Side-chain swaps in a minibinder for an Aphanomyces DUF924 protein

The target was a DUF924 domain-containing protein from Aphanomyces.

Target sequence: MAAAAVHARIQSQATSILQFWFGTAYPLNIQMRQMWFMKEAAIDERIRDAFGALVSDILDADSSALLPLLHESQADVKVATVLCLDQFTRNIYRDQPDAFSGDRVTQKFVMDTVDSPSAMRQIKQLHALAQGFFFMPLMHSEEAHVHDVAQRVYNDLVAESVANPALHATLTNFAKFELDHKVIIDRFGRYPHRNAILGRESTPEEIAFLQQPNSSF

Starting binder sequence: PTEEEKRIMAEMREAFLKIVNTKTNDKGDAGLDKMVEFLDLHGDSPHIVDTYLELFSALMKRFRI

Structure prediction before any mutation:
């Protein structure tokens, strides 16, 4: 499917994606969602049934043609695309290599956004939790320098939320989750818990690490 | 902590258990909303803030995304 056609489909489904993920009152209210924290086959099936065809089309699109269109899009379209490539892929392709197939494109999109003051200003208008999911592809990167950016953006969200105790506490935990990710990348240069899925041979140090609690996400 | 703080902390722990033991539905989402509501009402209490931080961190570690 041509990039312009894929972009038009994202635009047409953006509200449905955001209401599914953040609650039916979006953008008026953001709901904390139990499904963000649950590995549950029924949720995976709902996402596959509702958005699977769109996710597949985005993954298959020529990113060199699609990314410029996304960069010109409204913030909701940008967040919906990131959810498709970073979150829905992990539901739809659970325990398969394709769970990670959107990561490179999405990480580039988010990094390019952070490097653009006007694009970043647009994202900063969103609710802080929506921003948290927009930046989450940086957290999933196996590149150490990307985690320097990820730490900065999550630490900024924490600092910006000090006047709202509940939001501040929530974002503090998101920033800690980023630190937990970065520690693994600093140590191994990759996520050992992905090795079996990706057909990568684990080193003896990675095998020992995988026996510990909290070795995966 | 005061007797009221202890009661609220216990209610927060019950809400957490419902979130992790219930299939994804409106009751799980309501449990999350309730935990946030306790912070909105009692954010001046370090005991209640610490309880929220503990439980949310445990939620993320248990069901990491």
């Amino acid at each position: 499917m041509a990039a312009a056609a894929v972009h038009a489909r994202i635009q047409s489904q953006a509200t449905s994606i955001l209401q599914f993920w953040f609650g039916t009152a979006y953008p008026l209210n953001i709901q904390m969602r139990q499904m963000w924290f649950m590995k549950e086959a029924a949720i995976d099936e709902r996402i596959r049934d509702a958005f699977g065809a769109l996710v597949s089309d985005i993954l298959d699109a020529d990113s060199s043609a699609l990314l410029p269109l996304l960069h010109e899009s409204q913030a909701d379209v940008k967040v919906a695309t990131v959810l498709c490539l970073d979150q829905f892929t992990r539901n739809i392709y659970r325990d398969q290599p394709d769970a990670f197939s959107g990561d490179r494109v999405t990480q580039k999109f988010v990094m390019d956004t952070v490097d653009s003051p006007s694009a970043m200003r647009q994202i900063k208008q969103l609710h802080a939790l929506a921003q948290g999911f927009f930046f989450m592809p940086l957290m999933h990167s196996e590149e150490a320098h990307v985690h320097d950016v990820a730490q900065r953006v999550y630490n900024d969200l924490v600092a910006e939320s000090v006047a709202n105790p509940a939001l501040h506490a929530t974002l503090t935990n998101f920033a800690k989750f980023e630190l937990d990710h970065k520690v693994i990348i600093d140590r191994f240069g990759r996520y050992p818990h992905r090795n079996a899925i990706l057909g990568r041979e684990s080193t003896p140090e990675e095998i020992a690490f995988l026996q510990q609690p909290n070795s995966s996400f | 902590p005061t007797e009221e703080e202890k009661r609220i902390m216990a209610e927060m722990r019950e809400a957490f258990l419902k979130i992790v033991n219930t299939k994804t539905n409106d009751k799980g989402d309501a449990g999350l909303d309730k935990m946030v509501e306790f912070l909105d009402l009692h954010g001046d209490s370090p005991h209640i803030v610490d309880t929220y931080l503990e439980l949310f961190s445990a939620l993320m570690k248990r069901f990491r995304i």

Every structure here was computed, and every binding outcome was inferred from those models rather than measured.

1. The first candidate combined E14K, T24D and R64N. Binder Glu14, in helix 1, had no steady target contact. In the binder's loops, Thr24 touched target Gln34, Met35 and Ile43 and hydrogen-bonded to Glu40, while Arg64 lay against target Phe217. Predicted affinity was much higher, and this became the current lead. Binder Asn64 hydrogen-bonded to target Asn91 and Arg94, while Asp24 only grazed target Gln34. A neutral amide may suit that arginine-bearing site better than another positive charge, though no swap was isolated.

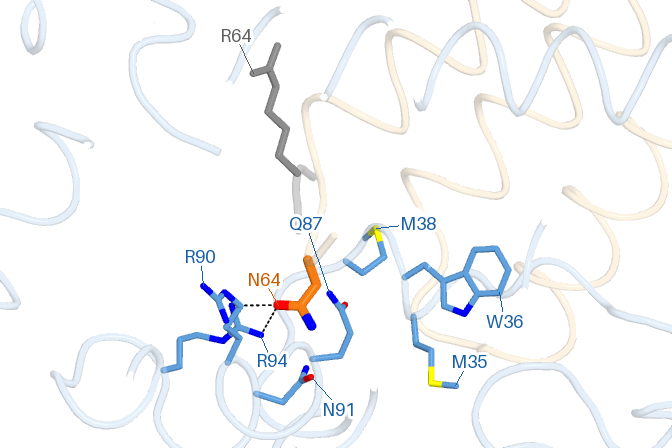
R64N near target Asn91 and Arg94, with the old binder overlaid on the new pose, the old side chain gray, the new one orange and target residues blue. These views use one predicted model apiece and draw its polar contacts as dashes; the text counts only contacts that most of the models share.

2. I19W, L32W and L53T changed all three binder helices. Ile19 had made a backbone hydrogen bond to target Gln34, Leu32 had touched target Met32, Arg33, Gln34 and Phe37, and Leu53 had met target Ala169, Thr172 and Asn173. The modelled interaction got much weaker. No reliable pose emerged, so crowding by the tryptophans was only a guess.

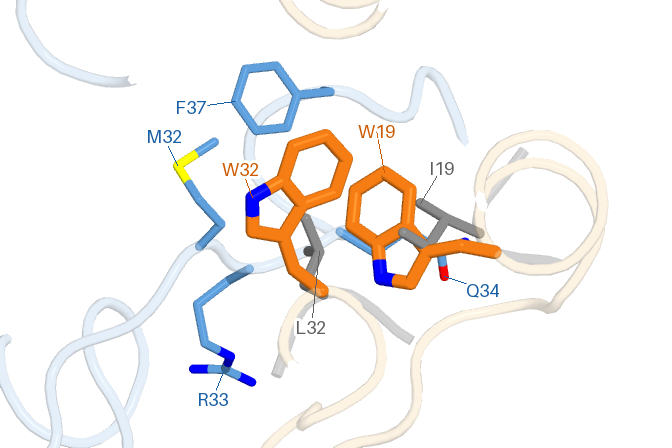
L32W and I19W beside target Met32, Arg33, Gln34 and Phe37.

3. Y52T, L59W and F63M altered helix 3 and the following loop. Binder Tyr52 had touched target Ala169 and hydrogen-bonded to Thr170, while Leu59 and Phe63 had met target Phe37 and Phe177, respectively. The set was predicted to destabilize the complex greatly. Binder Trp59 and Met63 both reached target Phe37, but Thr52 made little contact. Losing the tyrosine's reach or adding the tryptophan's bulk could have been responsible.

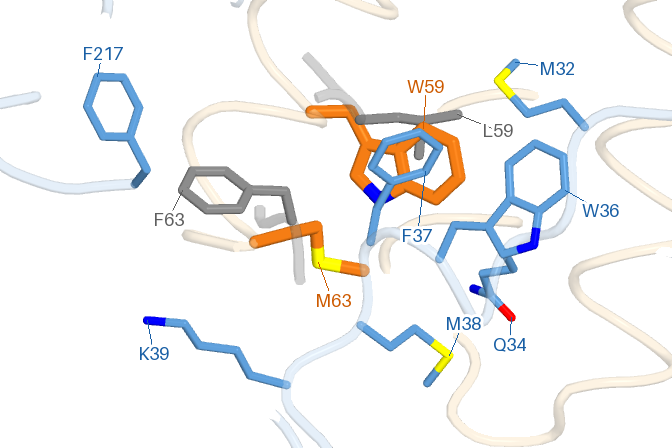
F63M and L59W near target Met32, Gln34 and Phe37.

4. K18I in helix 1 and F38I in helix 2 replaced binder residues with no lasting target contact. Predicted affinity was higher, and both were carried forward. Neither isoleucine engaged the target, but binder Val36 and Asp40 gained contacts with target Ala166. The effect was probably indirect, perhaps through how the binder's helices settled together.

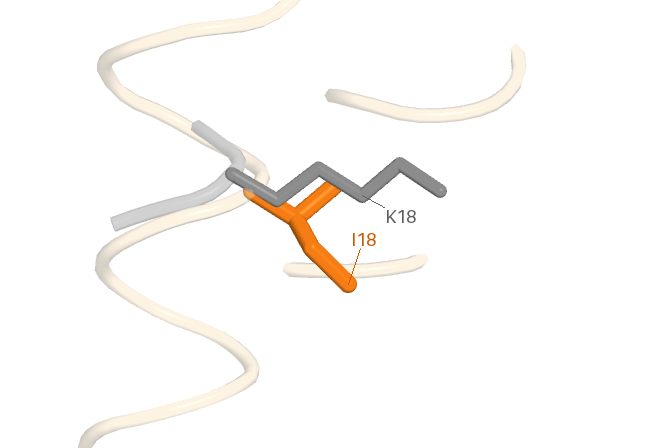
K18I, with no target residue close enough to draw.

5. G28T added a side chain in helix 2, where binder Gly28 had just brushed target Gln34. Predicted affinity was far lower than for the current lead. The binder could not be placed with confidence; possibly this position left no room for a branched side chain.

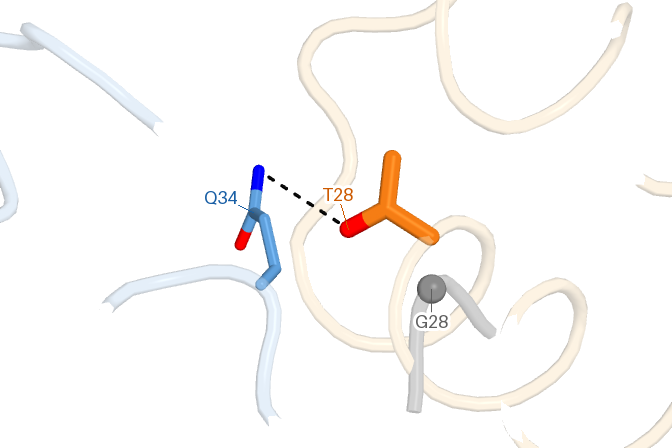
G28T beside target Gln34.

6. The next candidate paired L32V with Y52E. Binder Leu32 had rested on target Met32, Arg33 and Phe37, and Tyr52 on target Ala169 and Thr170. The pair was predicted to destabilize the complex severely. Binder Val32 retained only target Met32, and Glu52 had no steady partner. Both swaps removed nonpolar surface, a likely cost at either site.

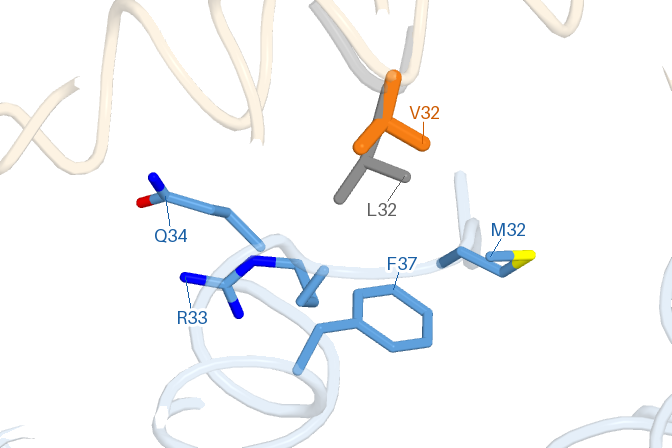
L32V among target Met32, Arg33, Gln34 and Phe37.

7. S57T replaced a helix 3 serine that lightly touched target Asn173. The modelled interaction got weaker. Binder Thr57 gained a hydrogen bond to that asparagine, while Asp40 lost its bond to the backbone of target Ala166. Threonine's branching close to the backbone, generally unfavorable in helices, may have outweighed the new bond.

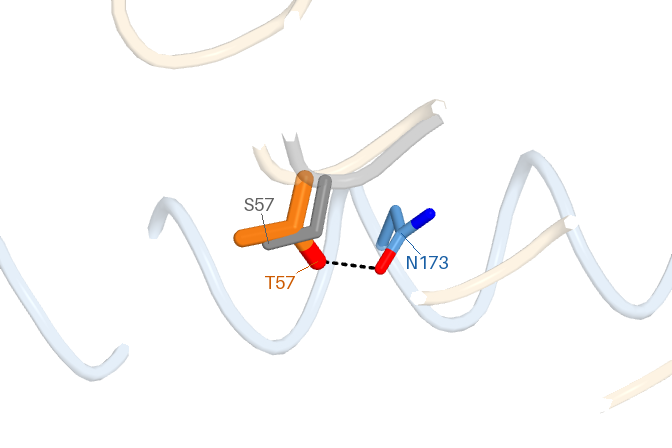
S57T beside target Asn173.

8. V20L and L32I came together. Binder Val20, in helix 1, had grazed target Met38, and Leu32 had touched target Met32, Arg33 and Phe37. Predicted affinity was lower. Binder Leu20 remained peripheral, while Ile32 traded target Phe37 for Gln31 and Gln34. Leucine's shape may have reached the aromatic ring better, although the swaps were not separated.

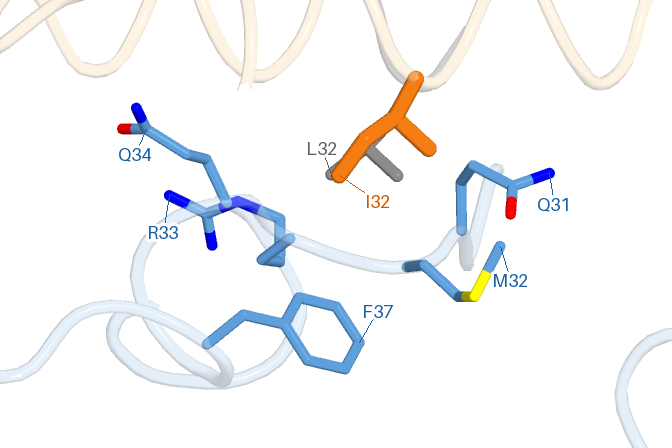
L32I near target Gln31, Met32, Gln34 and Phe37.

9. D40M and N64W replaced two polar binder residues. Asp40, in helix 2, had hydrogen-bonded to the backbone of target Ala166, and Asn64 to target Trp36, Asn91 and Arg94. These swaps were predicted to destabilize the complex. Binder Met40 only skimmed target Ala166, as Trp64 did target Lys39 and Phe217. Hydrogen bonds had apparently been given up for very little packing.

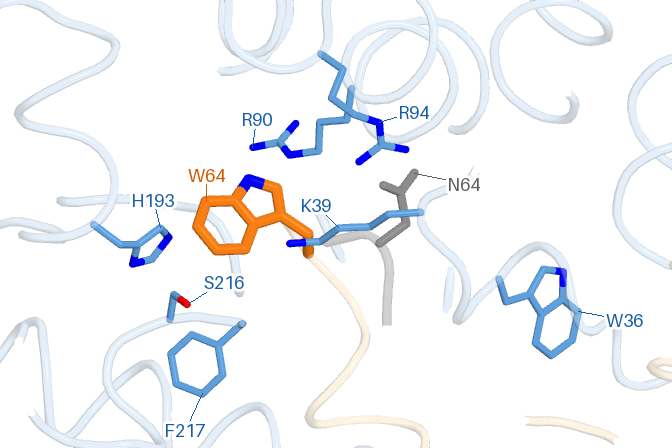
N64W near target Trp36, Lys39, Arg94 and Phe217.

10. G28I was combined with R62E. Binder Gly28 had faint contact with target Gln34, as did Arg62, in helix 3, with target Phe37, Met38 and Lys39. The modelled interaction became far weaker. Binder Ile28 pressed against target Gln34, which lost its backbone hydrogen bonds from binder Ile19 and Thr22; binder Glu62 made no steady contact. Together with G28T, this suggested that glycine left room for the target glutamine, though the charge reversal may also have mattered.

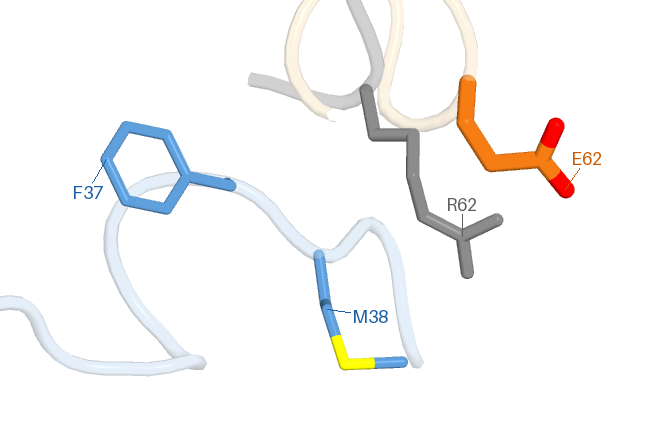
R62E beside target Phe37 and Met38.

11. This candidate carried V20F, M60F and R62L. Binder Met60, in helix 3, had lain against target Asn173, Phe174 and Phe177, while Val20 and Arg62 made glancing contacts around target Met38. Predicted affinity was much lower. Binder Phe20 packed against target Met38 and Phe60 added target Phe37, but helix 2 lost contacts with target Gln31 and Ala166. The larger rings may have shifted the binder's seating.

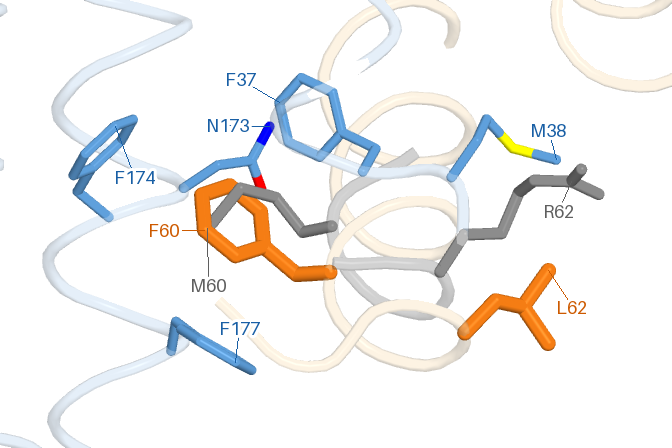
M60F and R62L near target Phe37, Met38, Phe174 and Phe177.

12. F63M was tried alone. In the current lead, binder Phe63 touched target Trp36, Phe37, Phe133, Met136 and Phe177. The swap was predicted to stabilize the complex and was kept. Binder Met63 retained target Phe37, Phe133 and Met136 and added a backbone hydrogen bond to target Lys39. Binder Asn64 and Ile65 gained target His140 and Phe217, respectively, so the flexible methionine perhaps let the tail settle better. This also pointed to the other swaps as the likelier problem in candidate 3.

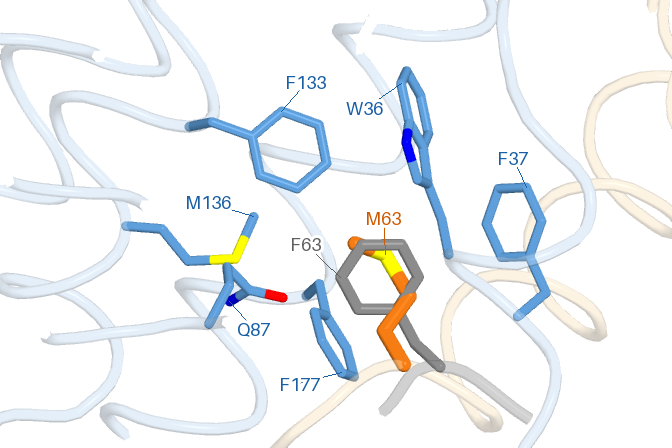
F63M among target Trp36, Phe37, Phe133, Met136 and Phe177.

13. D33Q and M63V followed. Binder Asp33, in helix 2, had hydrogen-bonded to target Gln31, and Met63 had reached target Phe37, Phe133 and Met136. The modelled interaction weakened. Binder Gln33 lost the bond, and Val63 touched only target Phe37. Valine was probably too short for this hydrophobic patch, although either swap could have contributed.

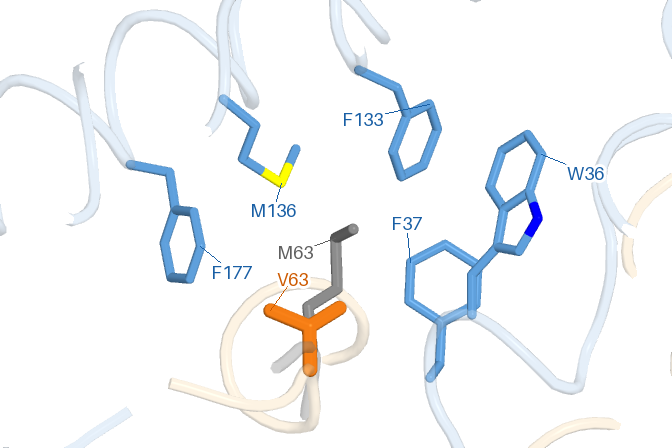
M63V near target Phe37, Phe133 and Met136.

14. L32K put a charge where binder Leu32 had met target Met32, Arg33 and Phe37. It was predicted to destabilize the complex strongly. Binder Lys32 hydrogen-bonded to target Gln31 and the Met32 backbone but left target Arg33 and Phe37. As with valine and isoleucine here, contact with the ring disappeared, suggesting that leucine's nonpolar fit mattered more than added polar bonds.

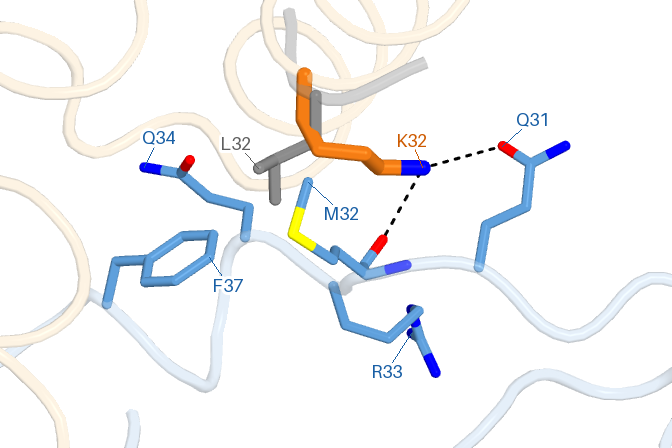
L32K among target Gln31, Met32, Arg33 and Phe37.

15. L53K and F56M both lay in helix 3. Binder Leu53 had contacted target Ala169, Thr172 and Asn173, and Phe56 had spanned target Met32, Phe37, Thr170, Asn173 and Phe174. Predicted affinity was about the same, so the current lead stayed. Binder Lys53 preserved the leucine's contacts, plausibly through its aliphatic stem and backbone. Met56 kept only target Met32 and Phe37; the contacts did not explain why this was tolerated.

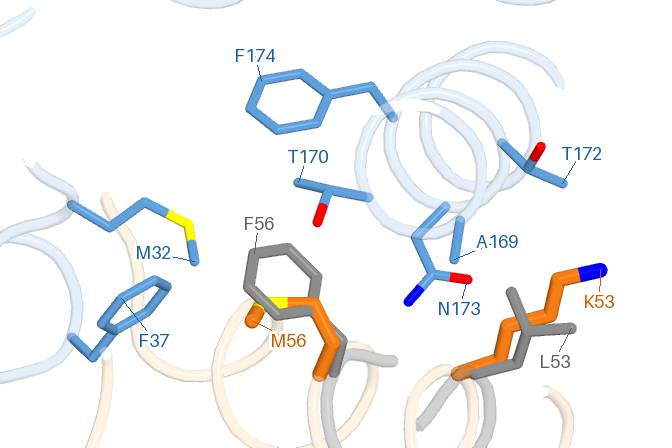
F56M and L53K near target Met32, Phe37, Ala169 and Asn173.

16. L53M was paired with I65L. Binder Leu53 had sat on target Ala169 and Thr172, while the terminal Ile65 had touched target His193, Arg194, Ser216 and Phe217. The modelled interaction was essentially unchanged, and neither swap was kept. Binder Met53 added packing on target Asn173, and Leu65 met target Met136, Phe177 and Phe217, apparently exchanging one adequate surface for another.

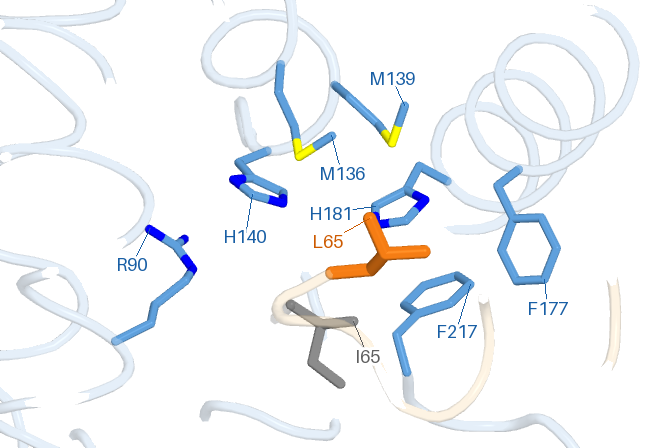
I65L near target Met136, Phe177 and Phe217.

17. V49T and I65V came next. Binder Val49, in helix 3, had no regular target partner, and Ile65 had packed against target His193, Ser216 and Phe217. The pair was predicted to leave stability about level, and the current lead remained. Binder Thr49 stayed off the interface, while Val65 held target His193 and Phe217 and made a backbone hydrogen bond to Arg90. A smaller aliphatic residue seemed sufficient at the terminus.

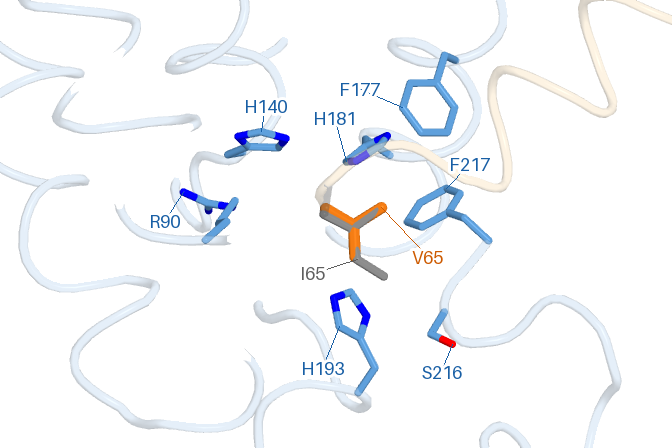
I65V near target Arg90, His193 and Phe217.

18. I19V, N25Q and S57K were combined. Binder Ile19 had bonded through its backbone to target Gln34, Asn25 in helix 2 had hydrogen-bonded to target Gln34 and Arg46, and Ser57 had grazed target Asn173. Predicted affinity hardly moved, and the swaps were not retained. Binder Val19 kept the backbone bond, Gln25 lost its hydrogen bonds, and Lys57 reached target Phe177. Gains and losses may have cancelled.

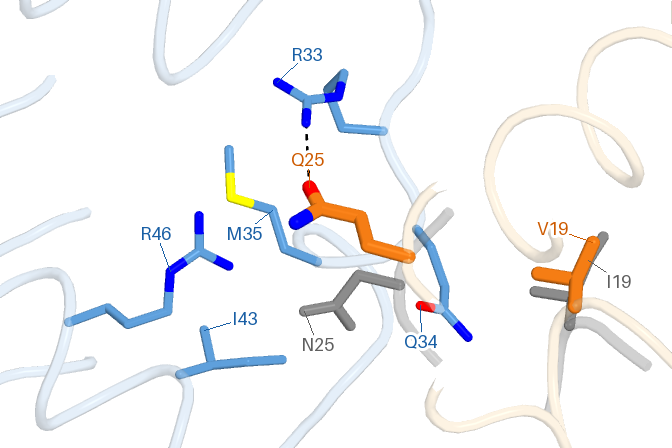
N25Q and I19V near target Gln34, Met35 and Arg46.

The best design overall was candidate 12, carrying E14K, K18I, T24D, F38I, F63M and R64N. Its interface was modelled with confidence, and its predicted affinity was much higher than that of the start.

Final binder sequence: PTEEEKRIMAEMRKAFLIIVNTKDNDKGDAGLDKMVEILDLHGDSPHIVDTYLELFSALMKRMNI

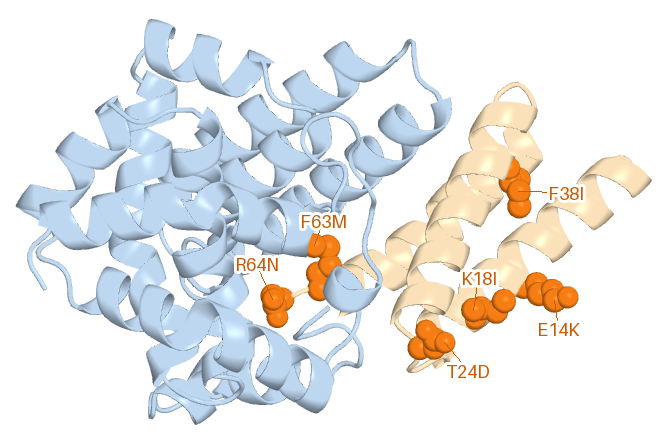
The whole final complex, with the target pale blue, the binder pale orange and side chains that differ from the start as orange spheres.

The predictions favored a hydrophobic center, with binder Leu32, Phe56 and Leu59 around target Phe37, and Met60 against target Phe174 and Phe177. Leucine was preferred at binder position 32, and flexible methionine at 63, facing target Phe133 and Met136. The favored polar contacts were binder Asn64 near target Asn91, Tyr52 on target Thr170 and Asp33 on target Gln31, although these were varied only alongside other swaps. Binder Asp29, never varied, formed a salt bridge with target Arg33, and Gly28 appeared to leave space for target Gln34 to bond with the binder's backbone.

Binder positions 53 and 65 were more forgiving in the combinations tried, accepting long side chains and aliphatic ones, respectively, and 56 tolerated methionine. The models disfavored branched side chains at 28, lysine at 32 and threonine at 57. Less directly, they argued against shortening 52 or 63, or adding large aromatic rings along the interface.